# A nanobody against citrate lyase acyl carrier protein

We started from a 125-residue nanobody, modelled with all three CDR loops against the citrate lyase acyl carrier protein from Bacillota.

Target sequence: MNRPIKTGSAGTLESNDCLVTIEVNSDDSVIIHLESVVKARFGKQIELTIKETCEQLNLVGAIVSVNDKGALDFTIKARVETAVKRSL

Starting nanobody: EVQLVESGGGLVQPGGSLRLSCAASGFTVSDYIVAWFRQAPGKEREGVSGIYSARGLTYYADSVKGRFTISSDNAKNTVYLQMNSLRPEDTAVYYCARRDGYPDDQLDPSFYNYWGKGTLVTVSS

Every structure and every effect on binding here came from computer prediction, with nothing measured. Residues were numbered sequentially along each chain, without an antibody numbering scheme.

In CDR1, D31 and Y32 lay against the target's F74, while Y32 and I33 met its L72. In CDR2, Y52 rested on L72 and hydrogen-bonded to the side chain and backbone of the target's D73, and R55 touched Q45 and formed a salt bridge with D73. In CDR3, Y102 leaned on the target's F42 and L72 and made a backbone-to-backbone hydrogen bond with G70.

All mutations were in the nanobody. Each mutant was built on, and compared with, the best design so far, the incumbent.

## Around the target's L72 and D73

We began with G101T, in CDR3, where the glycine only grazed the target's N16, G70 and L72. The mutant was predicted to diminish binding. It had no reliable pose, so there were no new contacts to inspect, but a branched side chain may have been hard to fit so near the target's loops.

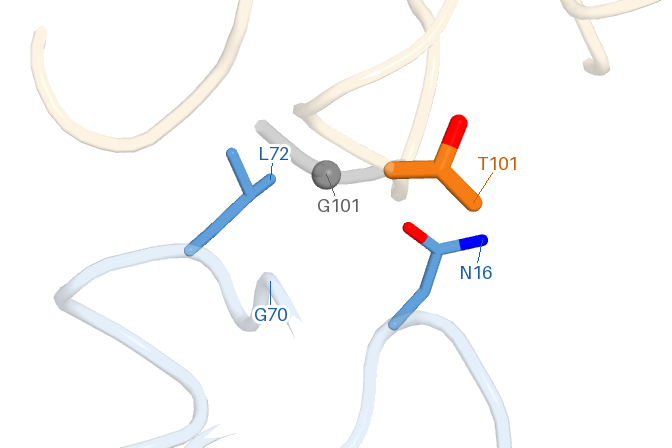
G101T beside the target's N16, G70 and L72, with the old side chain in gray, the new one in orange and target residues in blue. These views use one predicted model apiece and draw its polar contacts as dashes; only those that persist from model to model count as bonds in the text.

Next came R55Q, replacing the CDR2 arginine that touched Q45 and paired with the target's D73. This brought a large predicted loss, again without a trustworthy pose. Glutamine has no charge, and this design may have depended on its salt bridge to D73.

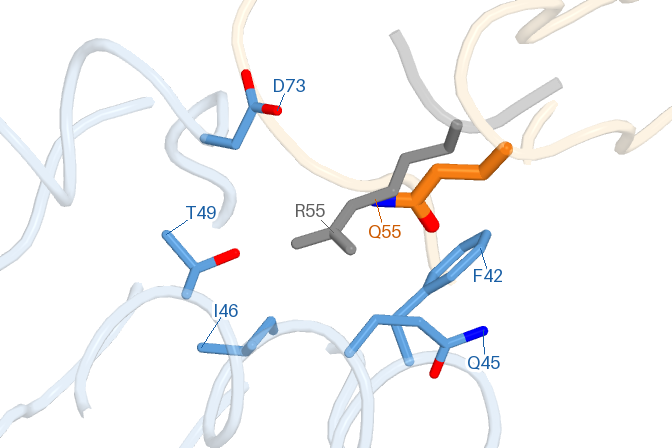
R55Q with the target's F42, Q45, I46, T49 and D73.

G101R returned to the glycine near the target's N16, G70 and L72. It scored below the incumbent and could not be placed with confidence. With both threonine and arginine disfavored, the position probably needed either glycine's small size or its backbone freedom.

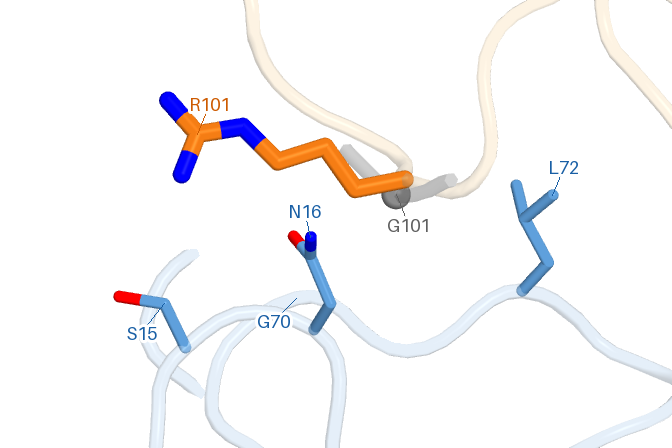
G101R with the target's S15, N16, G70 and L72.

Y102R changed the neighboring tyrosine, which lay on the target's F42 and L72 and bonded to G70 through its backbone. The mutation was predicted to boost binding, and the mutant became the incumbent. Arginine kept those contacts, reached I46, hydrogen-bonded to the backbone of A71 and formed a salt bridge with D73. Its aliphatic stem apparently stood in for the ring while its charged tip found polar partners.

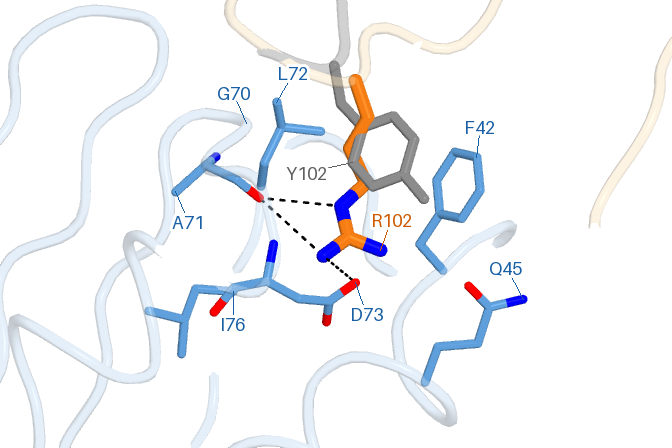
Y102R among the target's F42, G70, A71, L72 and D73.

## CDR3 and the flanking loops

P103A and Q106E arrived together in CDR3. The proline had brushed the target's V38 and F42, and the glutamine its R41 and F42. The pair was predicted to stabilize the complex, and both mutations were carried forward. A103 stayed as peripheral as the proline, whereas E106 formed a salt bridge with R41. That bridge was a plausible cause, but removing proline could also have relaxed the loop, and the two effects were not separated.

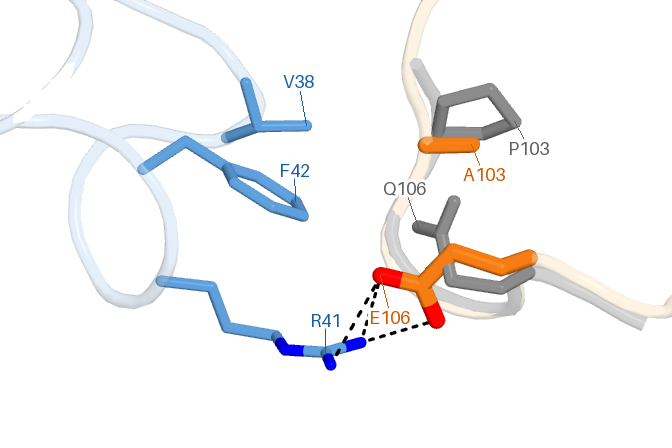
Q106E and P103A near the target's V38, R41 and F42.

The next mutant combined D31V, at the CDR1 aspartate lying on the target's F74, with A103F, at the alanine skimming V38 and F42. Predicted binding was essentially unchanged, so the incumbent stayed. V31 still met F74, the new phenylalanine only brushed N16, V38, R41, F42 and K69, and the nanobody's R102 slipped off L72. The extra hydrophobic surface seemed to find no snug home.

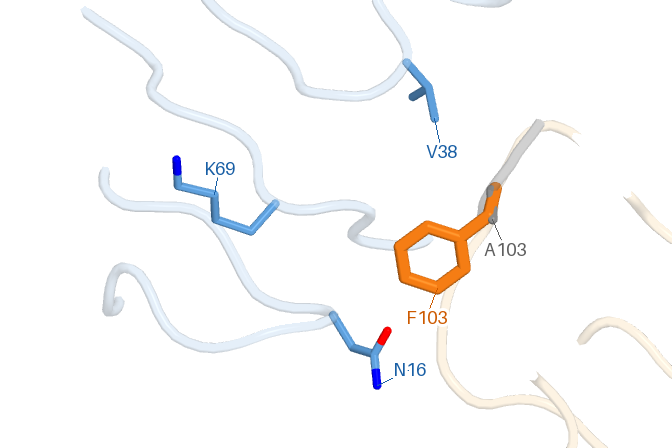
A103F with the target's N16, V38 and K69.

Y32F and Y59H altered a CDR1 tyrosine resting on the target's L72 and F74 and a CDR2 tyrosine just within reach of F42. This mutant scored level with the incumbent and was set aside. F32 kept both contacts, H59 lightly touched R41, and the nanobody's R102 traded L72 for V38. The ring at 32 probably mattered more than its hydroxyl, although the paired change left that uncertain.

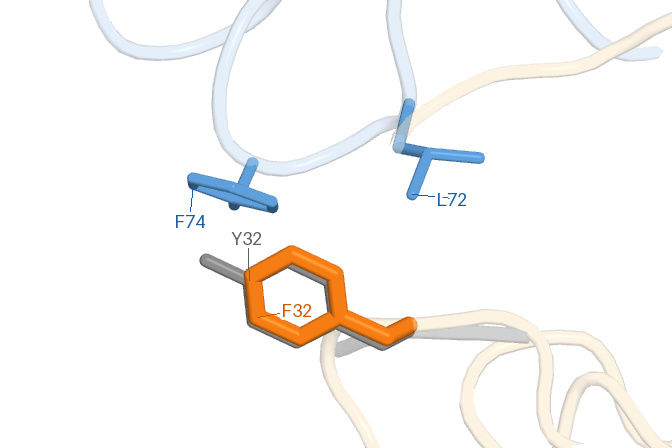
Y32F against the target's L72 and F74.

D31S and A103L revisited the aspartate on the target's F74 and the alanine near V38 and F42. The result was a predicted loss. S31 kept its contact with F74, and L103 settled against V37 and G70. The contacts did not explain the decline, and neither mutation could be blamed alone.

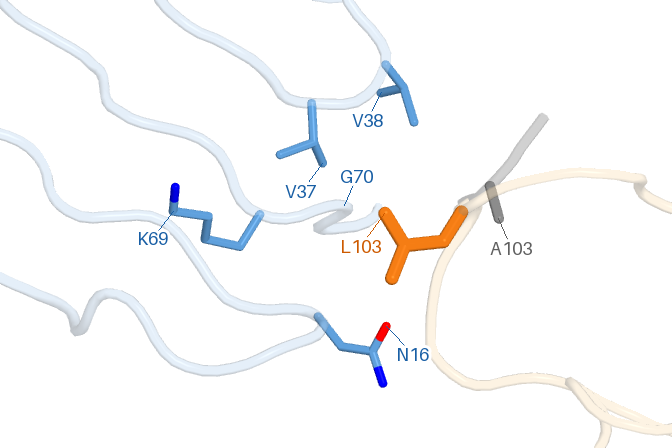
A103L with the target's N16, V37, V38, K69 and G70.

## Back around D73

R102Y restored the original tyrosine in place of the arginine that touched the target's F42, I46 and L72 and bonded to G70, A71 and D73. The reversion was predicted to destabilize the complex. Tyrosine lay against V38, F42, G70 and L72 and kept the backbone bond to G70, but lost I46 and the bonds to A71 and D73. This supported the idea that arginine's polar tip gave it the advantage.

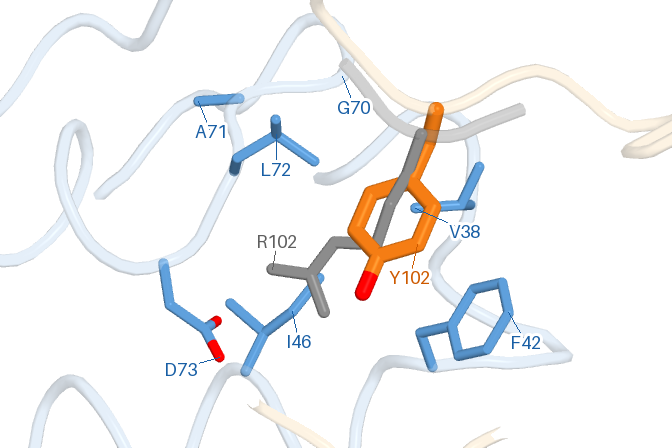
R102Y with the target's V38, F42, I46, G70, A71, L72 and D73.

R55N shortened the CDR2 arginine, which in this incumbent simply rested against the target's D73. There was no clear predicted gain or loss, and arginine was retained. N55 hydrogen-bonded to Q45 and D73, while the nanobody's Y52 lost its bond to the D73 side chain and R102 lost touch with L72. Why was asparagine tolerated when glutamine had not been? Perhaps R102 now supplied the charge that D73 needed, though the two amides were never compared in the same background.

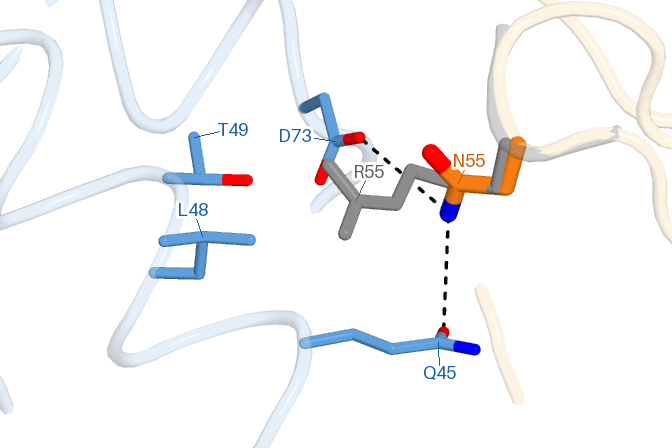
R55N with the target's Q45, L48, T49 and D73.

Y52D was paired with D100N. The CDR2 tyrosine had covered the target's L72 and hydrogen-bonded to D73, and the CDR3 aspartate had leaned on N16. The mutant scored far below the incumbent. D52 made no stable contact, N100 still met N16, and the nanobody's R102 lost its bond to A71. Removing a ring and putting negative charge near D73 was a likely cause, but D100N could have contributed too.

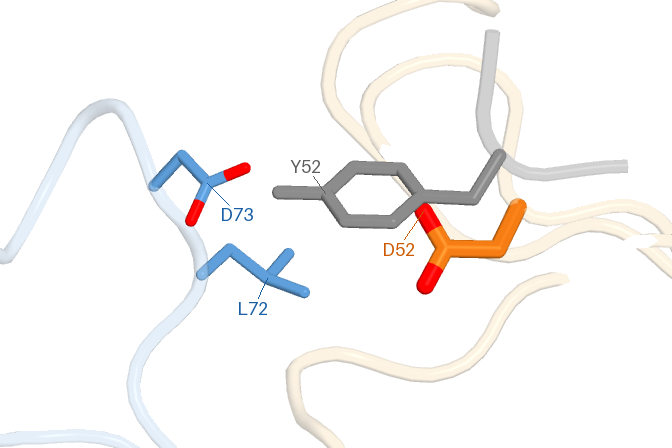
Y52D near the target's L72 and D73.

R55Y put an aromatic ring in place of the arginine resting on the target's D73. It was predicted to diminish binding. Y55 touched D73 and hydrogen-bonded to it and to T49, and the nanobody's R102 picked up V38, but Y52 lost its bond to the D73 side chain. That bond had also vanished with the tolerated asparagine, so it could not be the whole explanation. The rigid ring may simply have fitted less well.

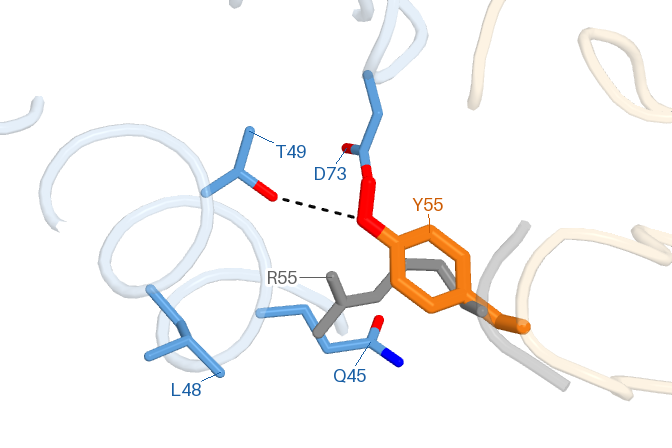
R55Y with the target's Q45, L48, T49 and D73.

## CDR3 from R41 and F42 to N16

E106W replaced the glutamate that formed a salt bridge with the target's R41. The predicted gain was large, and this mutant took over as incumbent. W106 lay against both R41 and F42, and the nanobody's L57 also came to rest on F42, although D104 lost a backbone hydrogen bond to R41. An indole can stack against arginine and phenylalanine alike, and covering this patch was apparently worth more than an exposed charge pair.

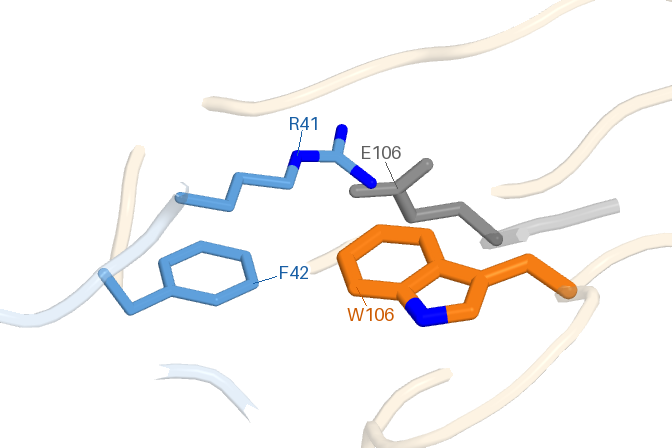
E106W against the target's R41 and F42.

D100T changed the aspartate lying against the target's N16. This was predicted to destabilize the complex severely. T100 still touched N16, so the contacts offered no explanation. Aspartate may have helped hold CDR3 in shape.

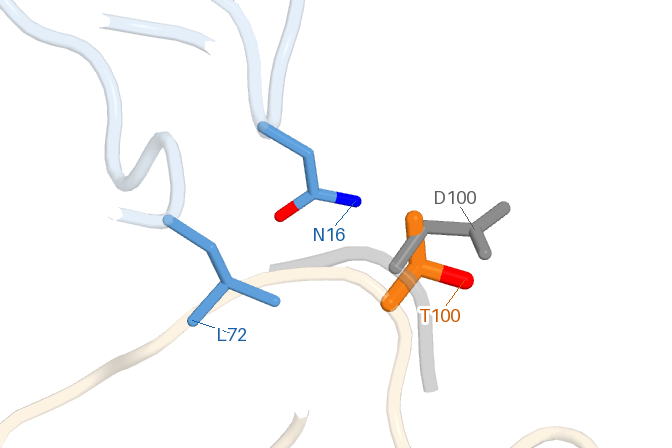
D100T with the target's N16 and L72.

D31N and R102Y together altered the aspartate on the target's F74 and the arginine spanning V38, F42, I46 and L72 and bonding to G70, A71 and D73. A large predicted loss followed. N31 stayed on F74, but Y102 again gave up I46, A71 and D73. Elsewhere in the nanobody, D100 left N16 and W106 left F42. The earlier reversion pointed to position 102, though D31N might have added to the loss.

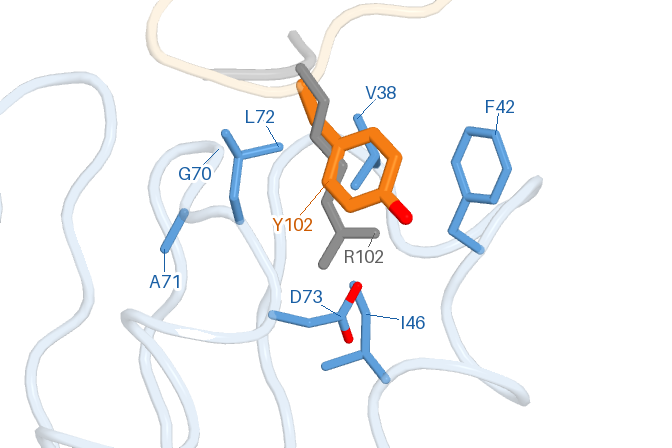
R102Y with the target's V38, F42, I46, G70, A71, L72 and D73.

R99K exchanged a CDR3 arginine that only grazed the target's L72. Predicted binding hardly moved, and the incumbent stood. K99 was equally marginal, and the nanobody's D100 lost contact with N16. Either basic residue seemed adequate here.

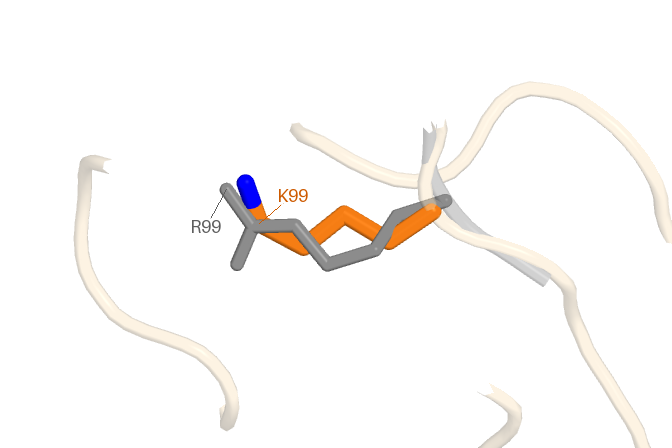
R99K, with no target residue close enough to be drawn.

## What the target favored

The best design overall was the E106W mutant, which differed from the start by Y102R, P103A and Q106W. It scored far above the starting nanobody, with a confidently predicted interface.

Final nanobody: EVQLVESGGGLVQPGGSLRLSCAASGFTVSDYIVAWFRQAPGKEREGVSGIYSARGLTYYADSVKGRFTISSDNAKNTVYLQMNSLRPEDTAVYYCARRDGRADDWLDPSFYNYWGKGTLVTVSS

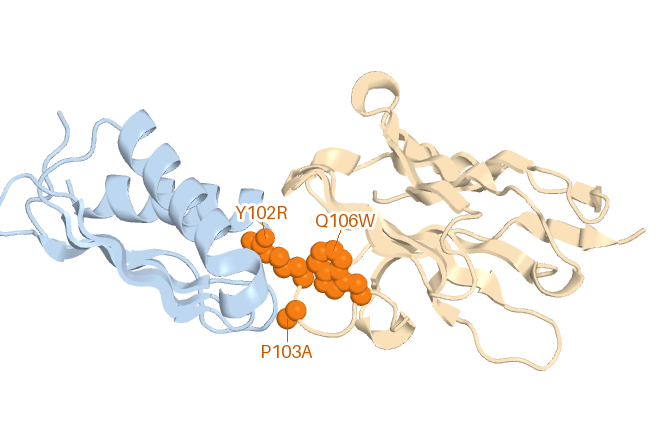
The whole final complex, with the target in pale blue, the nanobody in pale orange and the side chains that differ from the start as orange spheres.

The predictions favored a binder that covered the target's exposed hydrophobic residues while satisfying D73. Arginine at nanobody position 102 did both, lying along V38, F42, I46 and L72 and bonding to G70, A71 and D73. At 106, tryptophan on the target's R41 and F42 was preferred to glutamate, with the nanobody's L57 also covering F42.

The favored design kept Y52 against the target's L72 and D73, with an aromatic ring at 32 and isoleucine at 33 covering L72 and that ring also meeting F74. Arginine at 55 reached the target's Q45, T49 and D73, although asparagine was tolerated there alongside R102. Alanine sufficed at 103, and either arginine or lysine at 99.

The predictions argued against replacing G101 with larger residues, against threonine at 100, and against tyrosine at 55 or 102. They also warned against glutamine at 55, at least without R102, and, less certainly, against trading Y52 for an acid beside the target's D73.